Nanobody mutations at a predicted interface with ribonuclease P protein

The target is the ribonuclease P protein component from Enterobacterales.

Target sequence: MSQFGLSRELRLLTTRHFKFVFEYPKRVSTRYITILSRFNKRNHPRIGLTVSKKNIKYAHERNRVKRLIRDSFRKNQYQLAEMDFIVIAKIGVSKVDNNELTGILERLWHHHYRLHQKY

Starting nanobody, numbered sequentially along the chain: EVQLVESGGGLVQTGDSLRLSCAASGSISSFYVMAWFRQAPGKQRELVARVLLDGSTRYADFAKVRFTISRDTAKQTVYLQMSSLRPEDTAVYYCAVFKFSKTYWGQGTQVTVSS

Computed backbone of the complex, before any changes:
């Protein structure tokens, strides 16, 4: 497991992985990002992305948003609760610059930290 | 700011044990995670183990049997007890602290395991 790499172990890869979260999701939403999450039985979090052409028309913008989401997850992975997360990019998110989107994601991840730093 | 000071590295023989220590200084009221990473020449830095404030641990597969991470919260210190060392454990070992979205790194301590 690399320092901040996103190995296959940390990813939701199959329809069944996504279905697991969709069956009983905890939902936290902002204007541009929704995170669905569900506690897993593993010793680490996992992430899946939903970044659709319907919500973000241009491929380079989809790639930018995916990269920012993956980067923010990687940086937070050792603090996150053992949950499977689905991060959904909403309409309008492509107009949000990197700093603002990173800030939104960091606040959302903070909500999901494991430990007694919950307030 | 958090400052990290590692100690305990050195040259040892295959089969030896070694204990690494890392003391954190500065304000840490919000950080939860202390960890050890390692980096061999030409390879990516990789997790060895991390420990949460409540004592919960997570180990890389290569470390599960031979290494033990622990922490002394009062001293803000994390330890890595390494046993049955092998030449492939040769690396620079880095202490890390995760505080919110920031990661703090120590300078690293060299561990060299000779055959």
């Amino acid at each position: 497991m690399s320092q901040f790499g996103l190995s296959r172990e940390l990813r939701l890869l199959t329809t069944r992985h996504f279905k697991f979260v969709f069956e009983y999701p905890k939902r936290v939403s902002t204007r541009y990002i929704t995170i669905l999450s569900r506690f897993n039985k593993r010793n680490h979090p996992r992430i899946g992305l939903t970044v659709s052409k319907k919500n973000i028309k241009y491929a380079h913008e989809r790639n930018r948003v995916k990269r920012l989401i993956r980067d923010s997850f990687r940086k937070n992975q050792y603090q996150l609760a053992e949950m499977d997360f689905i991060v959904i990019a909403k309409i309008g998110v492509s107009k949000v610059d990197n700093n603002e989107l990173t800030g939104i994601l960091e606040r959302l991840w903070h909500h999901h930290y494991r430990l007694h730093q919950k307030y | 700011e958090v400052q990290l000071v590692e100690s305990g590295g050195g040259l040892v023989q295959t089969g030896d044990s070694l204990r690494l220590s890392c003391a954190a200084s500065g304000s840490i009221s919000s950080f939860y995670v202390m960890a050890w990473f390692r980096q061999a020449p030409g390879k990516q830095r990789e997790l060895v183990a991390r420990v949460l404030l409540d004592g919960s641990t997570r180990y890389a597969d290569f470390a599960k049997v031979r290494f033990t991470i622990s922490r002394d919260t009062a001293k803000q210190t994390v330890y890595l007890q390494m046993s049955s060392l092998r030449p492939e454990d040769t690396a620079v070992y880095y202490c890390a602290v995760f505080k919110f979205s920031k990661t703090y790194w120590g300078q690293g301590t060299q561990v060299t395991v000779s055959s």

All structures and effects on binding described here are computational predictions, not measurements.

1. The first trial makes p.Ser101Tyr in CDR3 of the nanobody, a mutation that is expected to reduce affinity. Ser101 forms a hydrogen bond with the target's Glu106, whereas the tyrosine variant cannot be placed on the target with confidence. Tyrosine also has a hydroxyl, but carries it at the far end of a rigid ring, so it may be too large to do serine's job. The starting design remains the current lead.

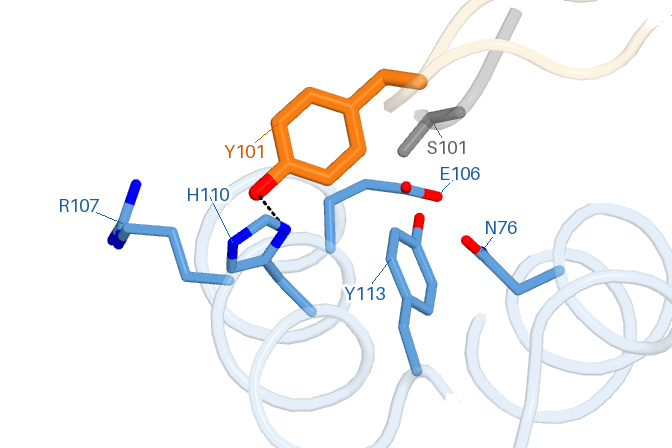
The site of p.Ser101Tyr with target Asn76, Glu106, Arg107, His110 and Tyr113, with the old side chain in gray, the new one in orange and target residues in blue. Dashes in these pictures mark polar contacts in a single prediction; the description keeps to bonds found in a majority of the models.

2. In CDR2, p.Leu52Tyr is predicted to diminish binding. Leu52 rests against the target's Arg114, and with tyrosine in its place no reliable pose emerges. The extra reach and polarity of the hydroxyl-tipped ring may fit poorly in this arrangement, although there are no new contacts from which to judge. The mutation is dropped.

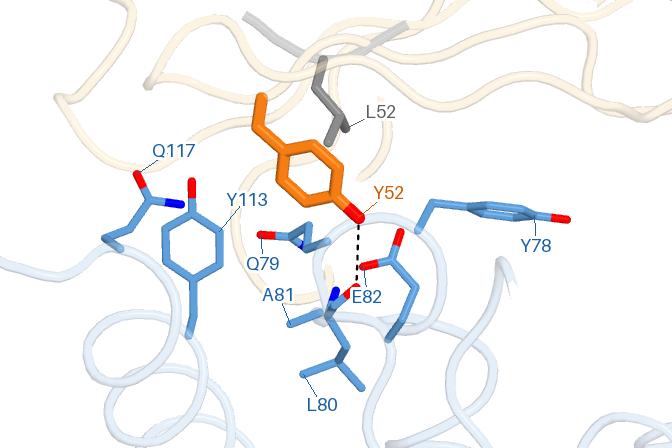
A close view of p.Leu52Tyr with target Tyr78, Gln79, Leu80, Ala81, Glu82, Tyr113 and Gln117.

3. The CDR3 mutation p.Thr103Ser is expected to enhance affinity greatly. Thr103 lies against the target's Phe4, while serine, shorter by a methyl group, makes no lasting contact. The nanobody shifts its pose. Its Asp54 now meets target Lys118, Ser101 meets Lys75, and Arg58 hydrogen-bonds to the backbone of Leu80. In exchange, nanobody Arg45 leaves target Gln3, Arg58 leaves His44, and Arg50 gives up its salt bridge with Glu82. The benefit therefore seems to come from the new seating of the whole nanobody. This variant becomes the current lead.

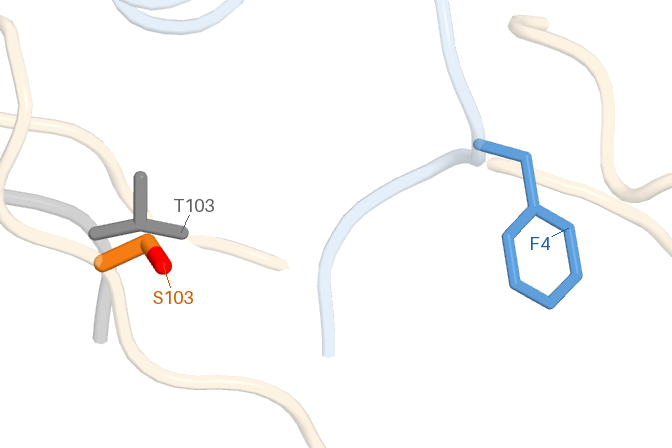
The mutation p.Thr103Ser beside target Phe4.

4. With p.Leu53Arg in CDR2, predicted binding is essentially unchanged. Neither leucine nor arginine keeps up a contact with the target, which probably explains why exchanging a hydrophobic side chain for a charged one matters so little. The current lead keeps Leu53.

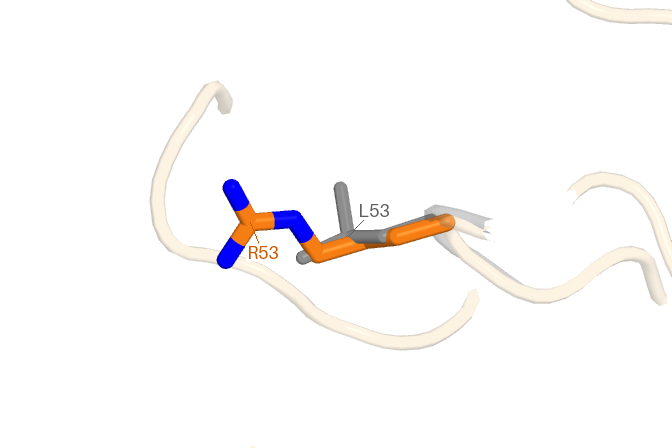
The site of p.Leu53Arg, with no target residue near enough to be drawn.

5. Back in CDR3, p.Ser101His is expected to hurt considerably. In the current lead, Ser101 sits against the target's Lys75 and hydrogen-bonds to Asn76 and Glu106. Histidine still touches Lys75 and Glu106 but makes no such bonds. The nanobody's Tyr32 also loses target Tyr113, while Arg50 regains its salt bridge with Glu82 and Phe98 gains contact with Gln79. Those gains evidently fall short, suggesting that a small, precisely placed polar group matters at position 101. Serine stays.

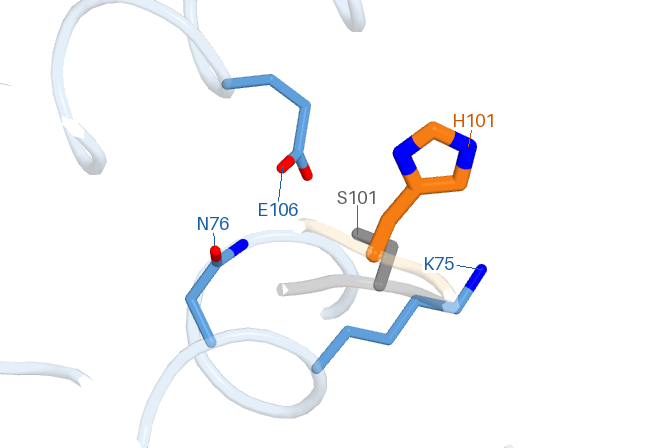
The mutation p.Ser101His with target Lys75, Asn76 and Glu106.

6. The variant carrying p.Ser101Lys is expected to be a much weaker binder. Lysine could in principle pair with the target's Glu106, but it holds no stable contact, and serine's interactions with Lys75, Asn76 and Glu106 disappear. Nanobody Arg50 and Phe98 make the same gains as in trial 5, while Tyr32, Val33 and Asp54 lose target Tyr113, Tyr78 and Lys118, respectively. Tyrosine, histidine and lysine differ in chemistry but are all larger than serine, so size is a plausible common cause. The current lead is unchanged.

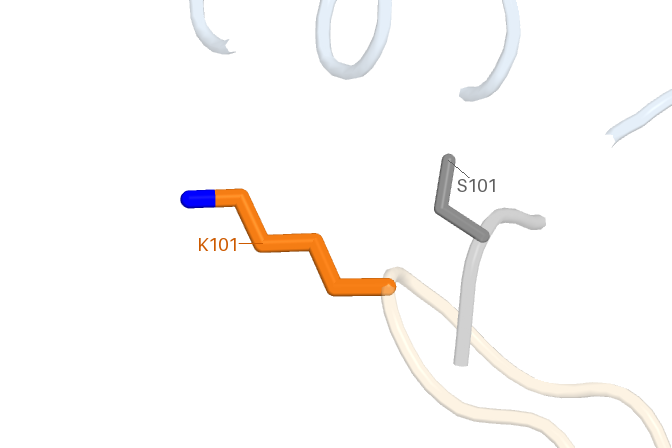
The site of p.Ser101Lys, with the earlier nanobody laid onto the new pose and no target residue within drawing range.

7. Together, p.Leu52Phe in CDR2 and p.Lys99Arg in CDR3 are predicted to boost binding. Leu52 only grazes the target's Tyr78, Gln79 and Tyr113, whereas Phe52 settles against Arg114 and Leu115. A nonpolar ring suits both the flat guanidinium group of arginine and the hydrocarbon of leucine. Position 99 just brushes Gln79 before and after. The pose shifts again: nanobody Arg50 comes to lie on target Tyr78, and Asp54 trades Lys118 for contact with Leu115 and a salt bridge with Arg114. Nanobody Val33 loses Tyr78, and Arg58 loses a hydrogen bond to the backbone of Gln77. The contacts change more at position 52, but the trial cannot divide the credit. Both mutations enter the current lead.

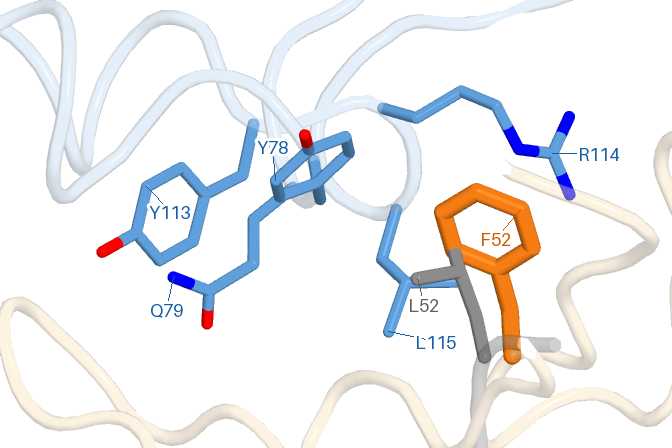
A close view of p.Leu52Phe with target Tyr78, Gln79, Tyr113, Arg114 and Leu115.

8. Combining p.Leu53Arg in CDR2 with p.Phe100Gly in CDR3 is expected to help. Leu53 now rests on the target's Leu115, which arginine only skims. Phe100 lies against target His110 and Tyr113, and its backbone hydrogen-bonds to Gln79 and Tyr113; glycine retains only the bond to Gln79. These losses do not explain the improvement, though glycine's flexibility might let the loop sit with less strain. Arg53 made no difference in trial 4, but that was a different pose, so neither mutation can be singled out. The pair is carried forward in the current lead.

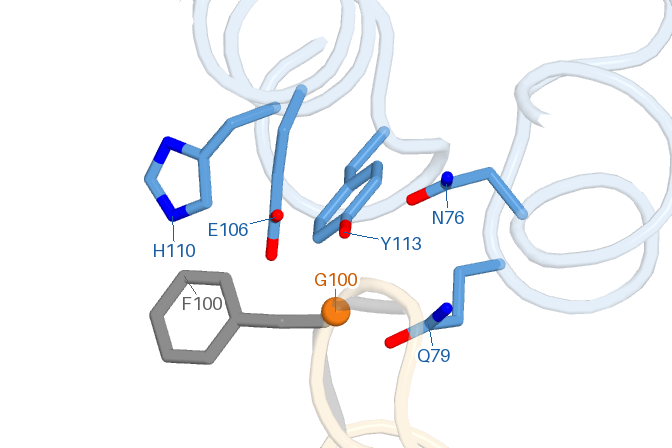
The mutation p.Phe100Gly with target Asn76, Gln79, Glu106, His110 and Tyr113.

9. Also in CDR3, p.Phe98Gly is predicted to diminish binding sharply. The ring of Phe98 presses against the target's Tyr78 and Gln79, and without it the complex has no dependable pose. Unlike the ring at position 100, this one appears to be an anchor, offering a broad face to the target helix. Phe98 is retained.

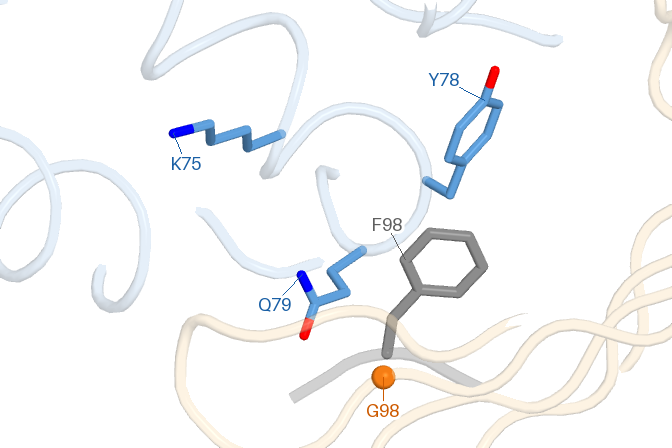
The p.Phe98Gly variant laid onto the earlier design's pose, with target Lys75, Tyr78 and Gln79.

10. At the next CDR3 position, p.Arg99Trp is expected to reduce affinity. Arginine and tryptophan each make only glancing contact with the target's Gln79, so the contacts do not account for the result. A bulky hydrophobic ring may disturb the loop where a flexible, charged side chain does not. The current lead keeps Arg99.

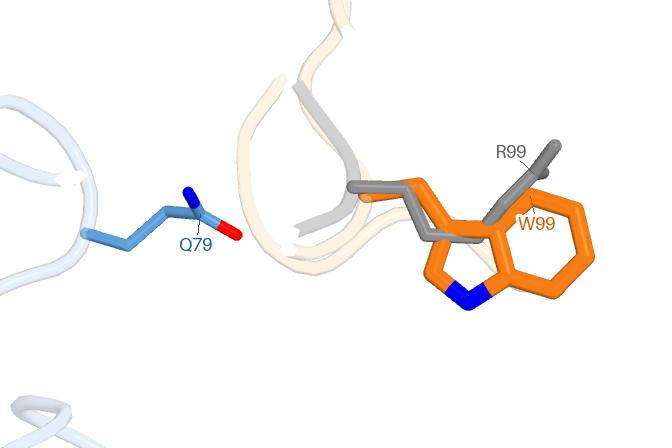
The mutation p.Arg99Trp beside target Gln79.

11. A variant with p.Phe52Leu in CDR2 and p.Phe98Leu in CDR3 is expected to be a far weaker binder. Phe52 covers the target's Arg114 and Leu115, Phe98 covers Tyr78 and Gln79, and with leucines the pose becomes uncertain. Leucine is hydrophobic but smaller and not flat, so it may fail to reproduce the packing of a ring. Earlier designs did adopt a pose with Leu52, which casts some suspicion on position 98, but the mutations are not separated here. Neither is kept.

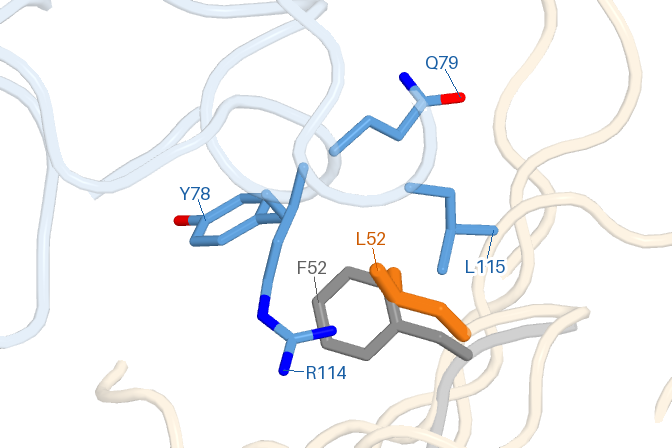
The site of p.Phe52Leu, with the variant laid onto the earlier design's pose and target Tyr78, Gln79, Arg114 and Leu115 drawn.

12. The CDR2 pair p.Arg50Tyr and p.Arg58Glu is expected to hurt badly. Arg50 lies along the target's Tyr78 and hydrogen-bonds to its backbone. Arg58 forms a salt bridge with target Glu82 and rests against Arg114 despite their like charges. The variant yields no trustworthy pose. Glutamate might complement Arg114, but it would probably repel Glu82, and tyrosine may be unable to mimic the backbone bond made by Arg50. Either change could be responsible, and both arginines stay.

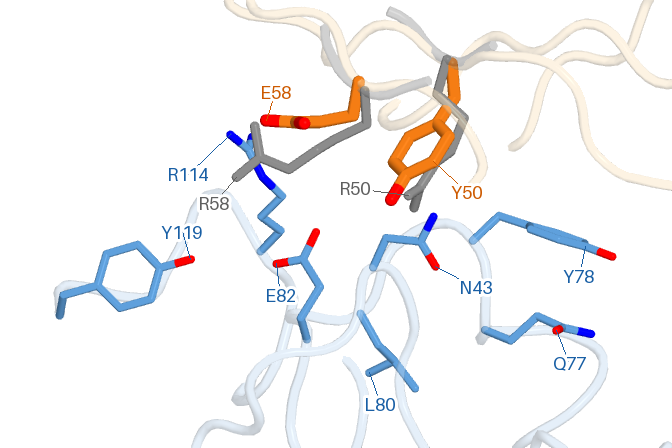
The variant with p.Arg50Tyr and p.Arg58Glu laid onto the earlier design's pose, with target Asn43, Gln77, Tyr78, Leu80, Glu82, Arg114 and Tyr119.

13. Little change in affinity is expected from p.Tyr59Leu in CDR2. Tyr59 scarcely reaches the target's Asn43, and leucine has no persistent contact, consistent with a position at the margin of the interface. The hydrogen bond from nanobody Ser56 to target Arg114 also goes, at no evident cost. The mutation is not adopted.

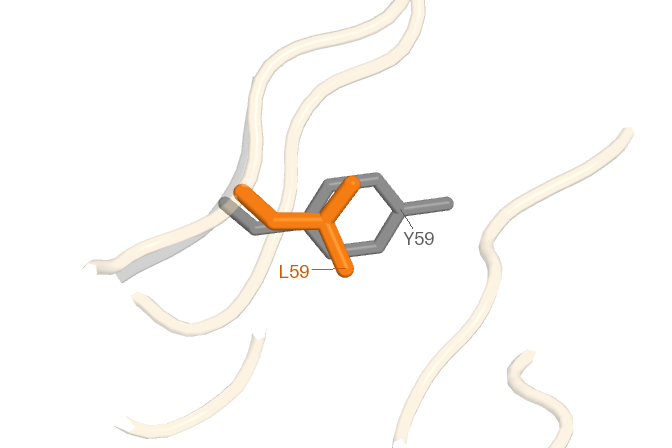
The site of p.Tyr59Leu, with no target residue close enough to appear.

14. Introducing p.Asp54Ser and p.Arg58Lys into CDR2 is predicted to diminish binding severely. Asp54 sits against the target's Leu115, whereas serine merely grazes Gln117. Lys58 preserves the salt bridge with target Glu82 but not arginine's contact with Arg114. Nanobody Phe52 also comes away from Arg114 and Leu115, and Ser56 loses its hydrogen bond to Arg114. Keeping the charge at position 58 is thus not enough in this pair: CDR2 seems to lose its hold on the helix, though which mutation loosens it is unresolved. The current lead stands.

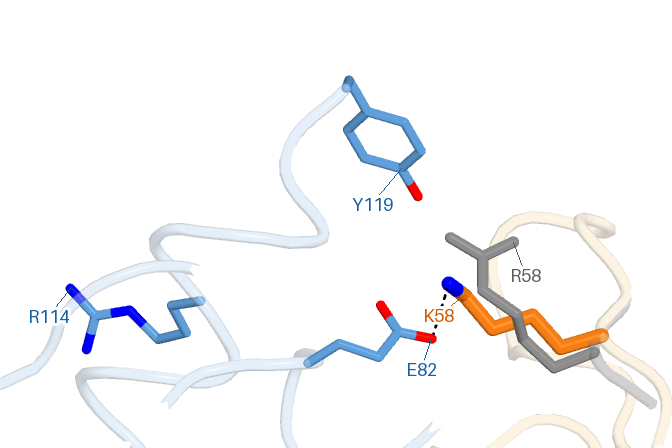
A close view of p.Arg58Lys with target Glu82, Arg114 and Tyr119.

15. The CDR2 mutations p.Ser56Val and p.Thr57Lys are expected to leave affinity about where it is. Valine replaces serine's hydrogen bond to the target's Arg114 with simple packing, and position 57 stays out of regular contact as either threonine or lysine. Nanobody Tyr32 gains target Leu115, while Arg58 loses Arg114 and Ser101 loses its backbone hydrogen bond to Glu106. The gains and losses apparently balance, and neither mutation is carried forward.

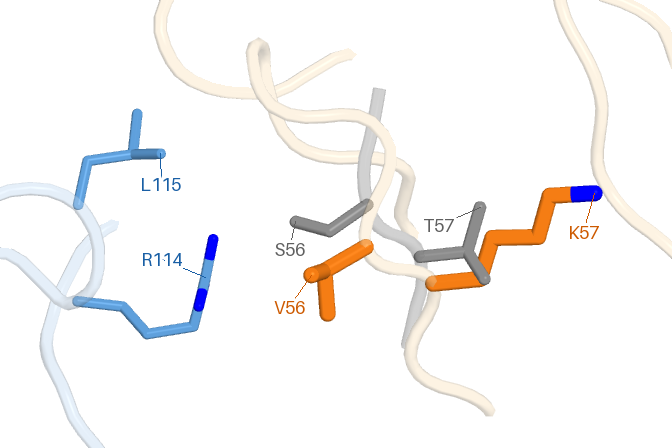
The mutations p.Ser56Val and p.Thr57Lys with target Arg114 and Leu115.

16. On its own, p.Ser56Thr in CDR2 is predicted to make no appreciable difference to binding. Threonine keeps a hydroxyl and, with it, the hydrogen bond to the target's Arg114. The added methyl group seems to be accommodated without contributing anything. The current lead keeps Ser56.

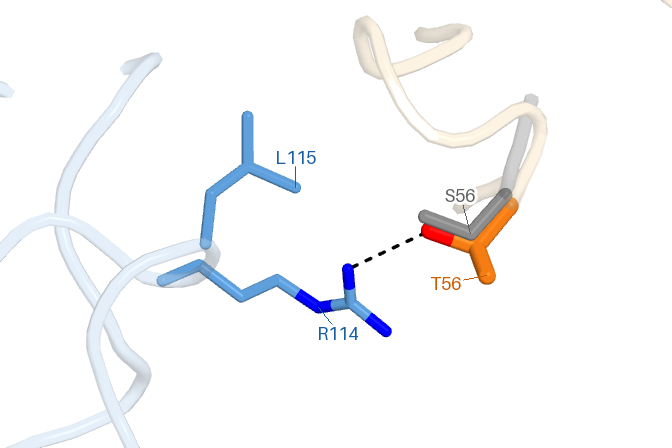
The mutation p.Ser56Thr with target Arg114 and Leu115.

The best design overall comes from trial 8 and carries p.Leu52Phe, p.Leu53Arg, p.Lys99Arg, p.Phe100Gly and p.Thr103Ser. It is expected to be a much stronger binder than the starting nanobody, and its interface is predicted with confidence.

Final sequence: EVQLVESGGGLVQTGDSLRLSCAASGSISSFYVMAWFRQAPGKQRELVARVFRDGSTRYADFAKVRFTISRDTAKQTVYLQMSSLRPEDTAVYYCAVFRGSKSYWGQGTQVTVSS

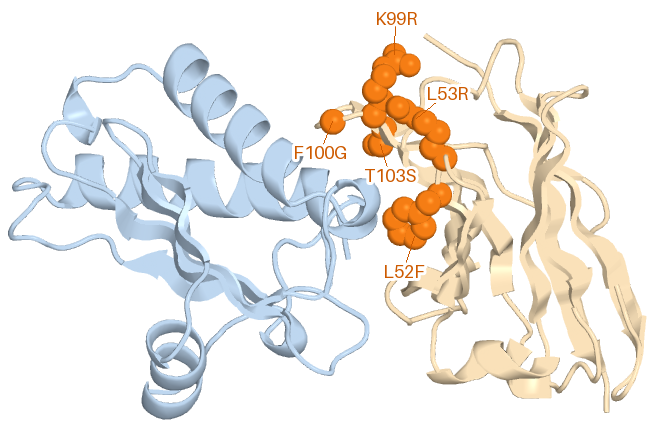
The whole final complex, with the target in pale blue, the nanobody in pale orange and the side chains that differ from the start as orange spheres.

The predictions favor a binder that covers the target's helical Tyr78 and Gln79 and reaches across to Arg114 and Leu115. On the nanobody, aromatic Phe98 appears to anchor the first patch. Framework Phe37 and Leu47 join Arg50 around target Tyr78, while Tyr32, Val33 and the backbone of Gly100 engage Gln79. Tyr32 also reaches target His110 and Tyr113. At the second patch, the favored arrangement has a nonpolar ring at nanobody position 52, aspartate at 54, and an arginine at 58 that pairs with target Glu82 while lying against Arg114, although the support for these comes from paired mutations. Position 101 is best served by a small serine among target Lys75, Asn76 and Glu106.

The predictions also favor serine over threonine at nanobody position 103, and need no side chain at 100. Positions 56, 57 and 59 tolerate the substitutions tried, without gain. They argue against larger residues at 101, tryptophan at 99, tyrosine at 52 in the starting pose, removal of the ring at 98, and the paired replacements of Arg58 with either Arg50 or Asp54.